The target, a DUF559 domain-containing protein from Devosiaceae: MGQRTELARKLRREPTPAELRFWEILYTFRQSGWHFRRQVPVGPYIVDFACKRAKLAFEIDGDSHYSDAGLAADAVRTAYIEERGYRVVRFTNLDVLGNPEGVYLLVADALKSAPPNLPLKRGRNRLDER

The starting nanobody: DVQLVESGGGLVQPGGSLRLSCAASGRTFSTYTMGWFRQAPGKAREFVVAIFAGGDTIDAVSLEGRFTISRDNAKNTVYLQINSLRPEDTAVYYCASDRRTGLLASKRSSGYDYWGQGTLVTVSS

Structure prediction before any mutation:
Amino acid sequence: MGQRTELARKLRREPTPAELRFWEILYTFRQSGWHFRRQVPVGPYIVDFACKRAKLAFEIDGDSHYSDAGLAADAVRTAYIEERGYRVVRFTNLDVLGNPEGVYLLVADALKSAPPNLPLKRGRNRLDER
Amino acid sequence: DVQLVESGGGLVQPGGSLRLSCAASGRTFSTYTMGWFRQAPGKAREFVVAIFAGGDTIDAVSLEGRFTISRDNAKNTVYLQINSLRPEDTAVYYCASDRRTGLLASKRSSGYDYWGQGTLVTVSS
């Protein structure tokens, strides 16, 4: 009951302004060949953004994450996602909306520190933007 | 199971320099955010500087670049270089680590899961 209900509720919500801005911040990385997905189910949770190749999950936290109850729930959620092989990188709404350059740099740092893998391939020419 | 042990504190003259070390044990910290905090007598613990897994750093704006963090993942150790020491830098300095990486969270003590015992730096006035 709880897991399906929570997943369904997550899937129905529209992105916040910070989530839209974060997707825009990811543009340069996506053009460089990094693949990101939005609203990624991981068990009972929906991760805001993930890069499977880098094993990175990005969370855009609202103000409730900084209450005592929010911090406890956040720890359980984070542990679950990490058990599934992801490293979690967190931003507040204020980070994303008020310091997008800092957010960009931290995403770049996280991708740089990802587990060893093949170099990022230049795709064949961009498939039609047409 | 995880330990962070700071060392290198002591008494120094104004204008001097000091390097603190934080040796981590119990696991490899190469993917962790590592941070330094300090607590002067009678004051709240405050953020000094942090280093992310990829090597990028952030510092407290007021410190004017006098504090430089670095990491040596092979030794599982983080360093804090303090230059141009001032009497107001007198404090207990704490090393901290957090598996999660966050921009604002890396500046807050609540964003770190593991803490060392601290090392005292005294700058003579």

The site spans a target strand running from R87 to T92 and the helices around it. At the start, the nanobody's CDR2 lay against a helix carrying L106, D109 and K112, while its CDR3 paired with the strand and reached T78 and E82 on one side and D95 on the other. Numbering is sequential along each chain and follows no antibody scheme. All structures and binding effects here were computed, not measured, and may be mistaken.

The first mutant was A53Q+R100K. In CDR2, A53 only grazed the target's R87, D109 and S113, while in CDR3, R100 formed a salt bridge with D74 and rested on T78. Predicted binding was weaker than for the starting design, and no reliable pose emerged. Lysine keeps the charge but lacks arginine's broad hydrogen-bonding tip, and glutamine may have been short of room.

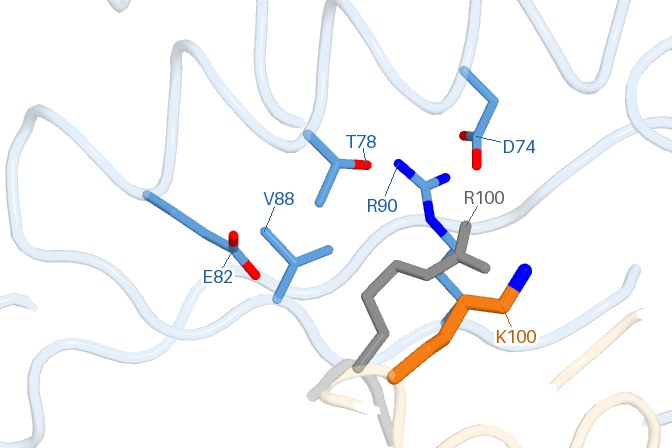
R100K overlaid on the earlier pose near target D74, T78 and E82, with the old side chain gray, the new one orange and target residues blue. These views use one predicted model apiece and draw its polar contacts as dashes; the text follows the consensus of the predictions, so the two can differ.

F52L+T101I changed both neighbors of the target's L106. Binder F52 lay against L106 and D109, and T101 touched V89 and L106 while hydrogen bonding to R90, backbone to backbone. The predicted effect was negative, with no trustworthy placement. Leucine may cover less of the helix than a ring does, or isoleucine may crowd the strand.

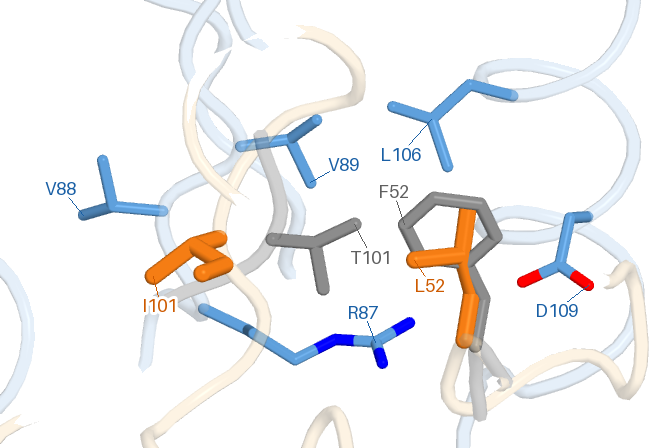
F52L+T101I overlaid on the earlier pose, with target V89, L106 and D109.

G54H+G55N put side chains on two CDR2 glycines. Both had made backbone hydrogen bonds to the target's D109, and G54 also bonded to K112. The pair was predicted to be deleterious, and the complex became uncertain. Glycine allows close approach and unusual backbone angles, which this turn may need.

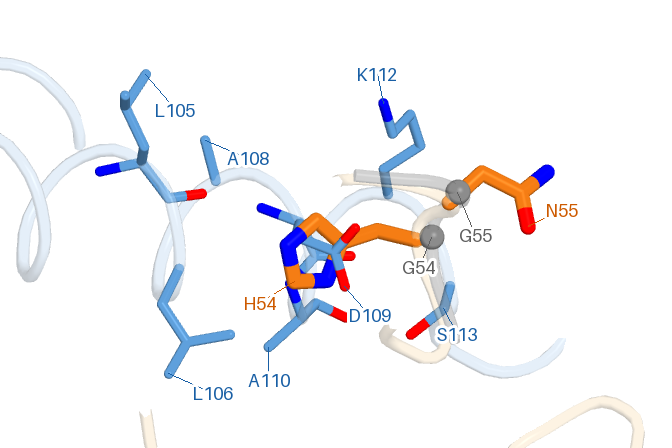
G54H+G55N overlaid on the earlier pose, beside target D109, K112 and S113.

In F52L+D56G, the binder gave up the ring on target L106 along with an aspartate in a mixed setting. D56 formed a salt bridge with K112 and a backbone hydrogen bond with D109, but also pressed against D109's like charge. Predicted binding was weaker, without a dependable pose. Glycine removes the repulsion but offers nothing to pack with, and F52L had now appeared in two losses.

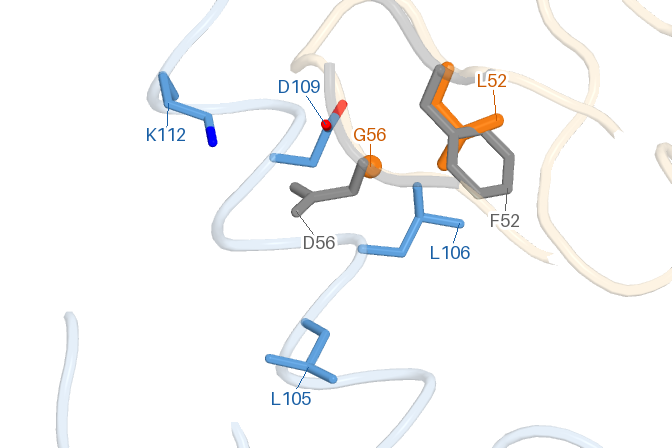
F52L+D56G overlaid on the earlier pose, with target L106, D109 and K112.

R99Y+R100K replaced adjacent CDR3 arginines, which formed salt bridges with the target's E82 and D74, respectively. The predicted effect was negative, and the binder could not be placed with confidence. Tyrosine cannot supply a countercharge for E82, though R100K may have contributed too.

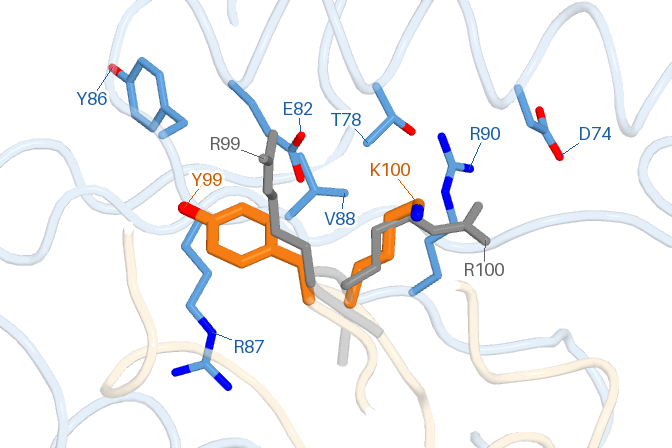
R99Y+R100K, with target D74, T78 and E82.

A53Y+T101F introduced aromatic rings at A53, which barely reached the target, and T101, which sat against target V89 and L106. This was predicted to be deleterious and gave no convincing complex. Both sites lie within stretches of close backbone contact, where a large ring could hold the chains apart.

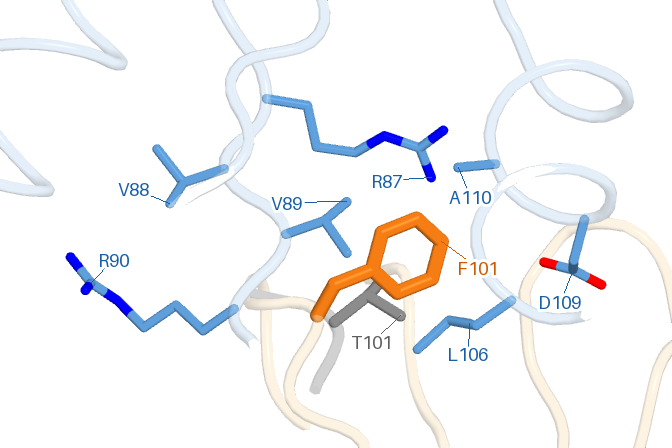
T101F overlaid on the earlier pose, among target V89, R90 and L106.

Next came G102S+L103I in CDR3. The binder's G102 brushed target R90 and L106, and its L103 nestled against F91, D95 and the target's own G102. Predicted binding was weaker, with the pose unresolved. Isoleucine branches nearer the backbone than leucine and may fit that hollow poorly, or serine may have disturbed the loop.

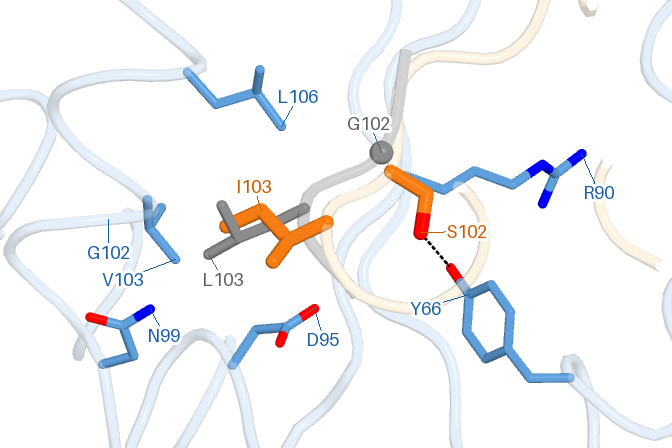
G102S+L103I, with target R90, D95, V103 and L106.

D56F+K107R replaced the binder aspartate beside target D109 and K112, plus a CDR3 lysine with no lasting target contact. Predicted binding was much stronger, and this became the running best. F56 lost the salt bridge to K112 but packed against L105, L106 and D109 and kept the backbone hydrogen bond. R107 still made no steady contact. Although the substitutions were not tested separately, the likeliest explanation is that F56 removed a charge repulsion and covered a hydrophobic patch.

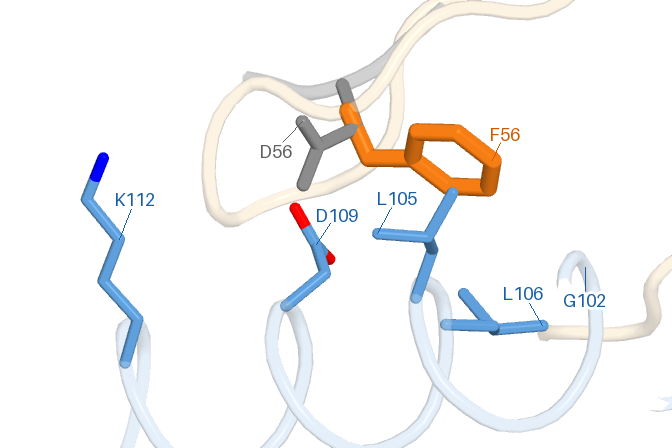
D56F, with target L105, L106, D109 and K112.

With both substitutions carried forward, F52T+G55F altered the ring resting on target L106 and a glycine whose backbone bonded to D109. The predicted effect was strongly negative, and no credible pose remained. Threonine probably leaves part of L106 uncovered, while phenylalanine could distort the glycine turn.

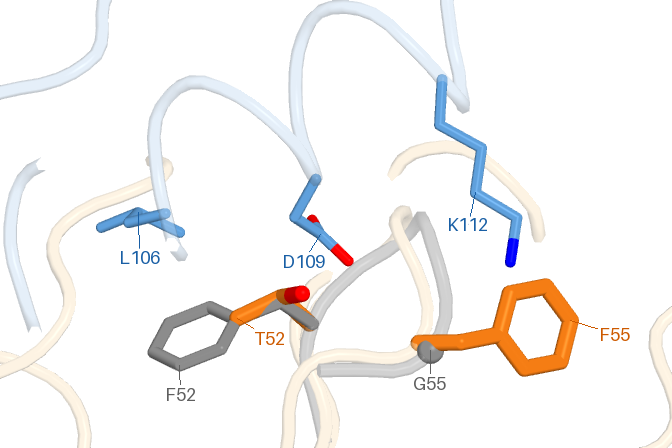
F52T+G55F overlaid on the earlier pose, near target L106, D109 and K112.

R99E+R108S removed two CDR3 arginines. R99 was paired with the target's E82, and R108 just skimmed Y66. Predicted binding was far weaker, with no settled placement. Swapping an attraction to E82 for a repulsion is the obvious suspect, though R108 might also support the loop.

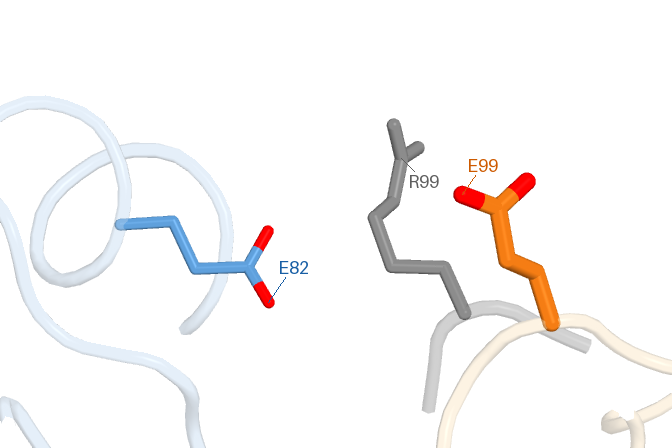
R99E, with target E82.

F56V+T101R shrank the side chain covering target L105 and L106 and lengthened the one beside V89 and L106. The combination was predicted to be highly deleterious, leaving the pose in doubt. Valine may be too short to span the patch, and arginine would bring bulk and charge into a snug, nonpolar spot.

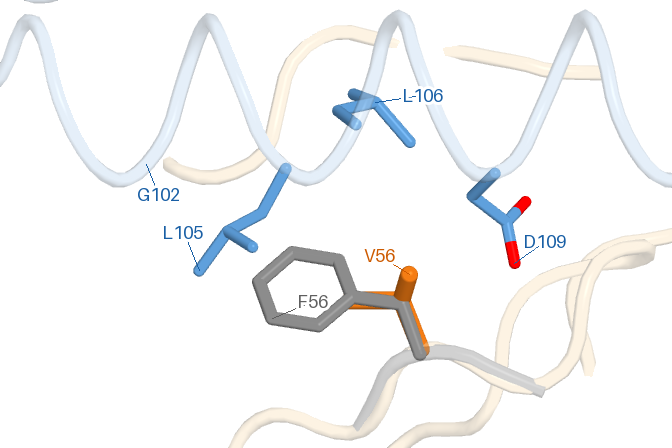
F56V overlaid on the earlier pose, facing target L105, L106 and D109.

F56L+G102F changed the same binder ring on L105 and L106, together with the CDR3 glycine that lightly touched target R90 and L106. The predicted effect was negative. Even so, L56 kept the contacts of F56, and F102 gained packing against Y66 and R90. The contacts do not explain the loss, but replacing glycine may have strained the loop.

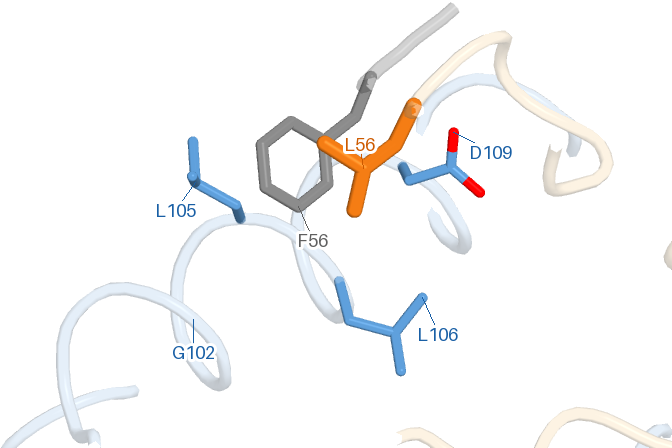
F56L, with target L105, L106 and D109.

F52H+L103F modified two hydrophobic contacts. Binder F52 lay on target L106, while L103 now sat among F91, D95, G102, V103 and L106. Predicted binding was much weaker, and the complex was unreliable. Histidine is a more polar partner for L106, and a rigid ring may not fit the hollow that leucine filled.

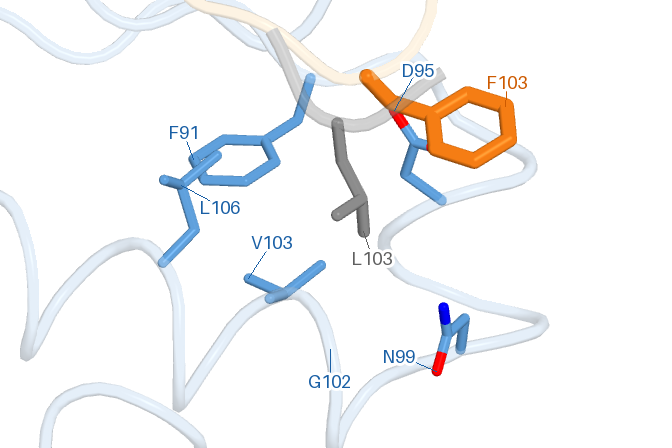
L103F overlaid on the earlier pose, among target F91, D95, V103 and L106.

F56L+T101V made modest changes to the binder's ring on the target helix and its threonine on the strand. The pair was predicted to be beneficial and became the running best. L56 again packed against L105, L106 and D109. V101 retained the packing on V89 and L106, and its backbone bonded to V88 as well as R90. Valine is nearly threonine's shape, which probably suits this tight space. Either substitution could account for the gain, but the result suggests that G102F caused the previous mutant with L56 to lose ground.

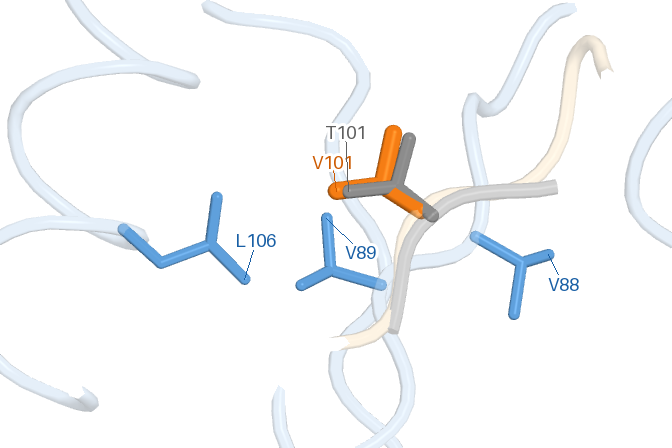
T101V, with target V88, V89 and L106.

V101T+L104Y restored the threonine against the target strand and replaced a CDR3 leucine that leaned on target D95. Predicted binding was stronger again, making this the running best. T101 held the backbone bonds to both V88 and R90, so those did not require valine. Y104 packed against Y66 and T92 instead of D95. A ring may suit that partly aromatic surface better than leucine suited an aspartate, although the tyrosine was never tested alone.

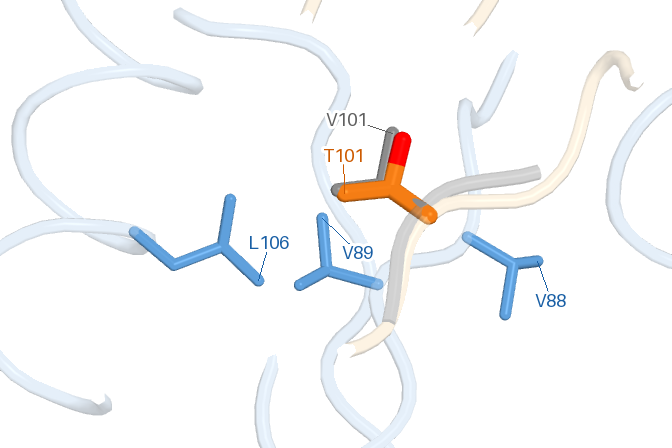
V101T, with target V88, V89 and L106.

F52R+L56D put charges in place of the CDR2 side chains covering target L105 and L106. The predicted effect was strongly negative, with no confident placement. Both substitutions probably sacrificed hydrophobic packing, and the aspartate would again face the like charge of D109.

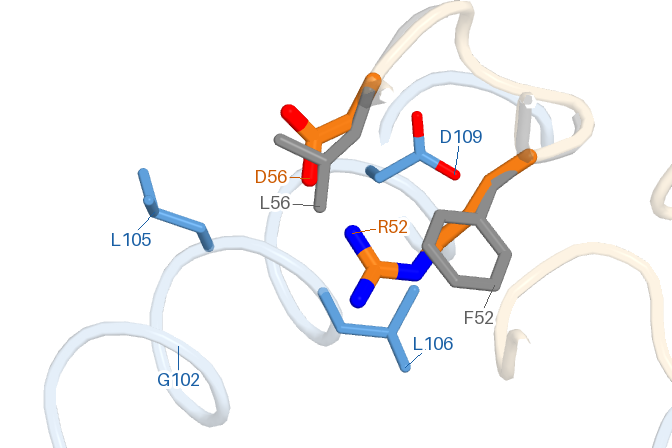
F52R+L56D overlaid on the earlier pose, near target L105, L106 and D109.

T31Y+S110R changed a CDR1 threonine that touched target R87 and a CDR3 serine with no steady contact. It was predicted to be roughly neutral, so the running best stood. Y31 still lay against R87, and R110 formed a salt bridge with target D68. Such a bridge at the rim may gain little over contact with water.

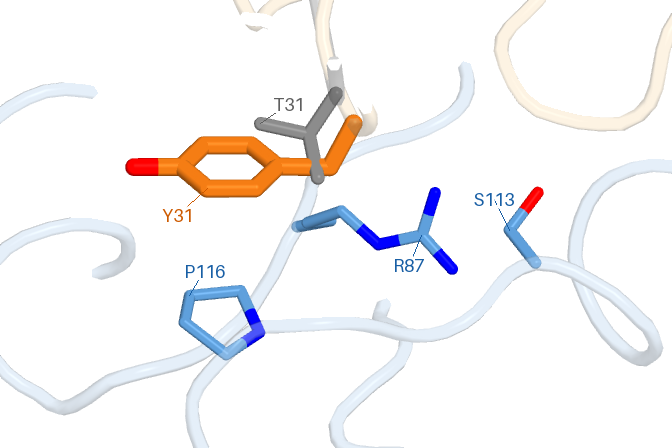
T31Y, with target R87, S113 and P116.

The best design overall was the one produced by V101T+L104Y, which differed from the start by D56L+L104Y+K107R. Its predicted binding was far stronger than the starting nanobody's, and its interface was modelled with confidence.

Its sequence: DVQLVESGGGLVQPGGSLRLSCAASGRTFSTYTMGWFRQAPGKAREFVVAIFAGGLTIDAVSLEGRFTISRDNAKNTVYLQINSLRPEDTAVYYCASDRRTGLYASRRSSGYDYWGQGTLVTVSS

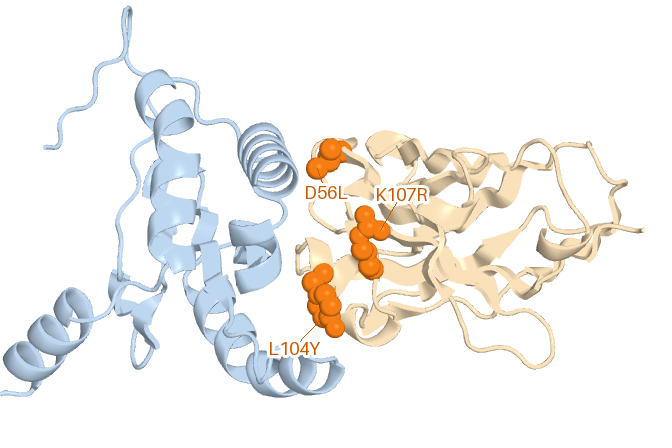
The whole final complex, with the target pale blue, the binder pale orange and side chains that differ from the start as orange spheres.

For this target, the predictions favored hydrophobic cover over L105 and L106, supplied by phenylalanine at binder position 52 and leucine or phenylalanine at 56. Between them, glycines at 54 and 55 offered backbone hydrogen bonds to the target's D109 and K112. In CDR3, they favored a small, branched threonine or valine at 101 to pair with the target strand, glycine at 102, leucine at 103 in the hollow beside F91, and tyrosine at 104 against Y66 and T92. Arginines at 99 and 100 stayed, the first bridging to the target's E82 and the second resting on T78.

The predictions argued against acidic side chains facing D109 or E82, polar replacements for F52, and added bulk at binder positions 53 to 55 or 101 to 103. Because every mutant carried two substitutions, these preferences are inferences from pairs, and new contacts alone did not guarantee stronger predicted binding.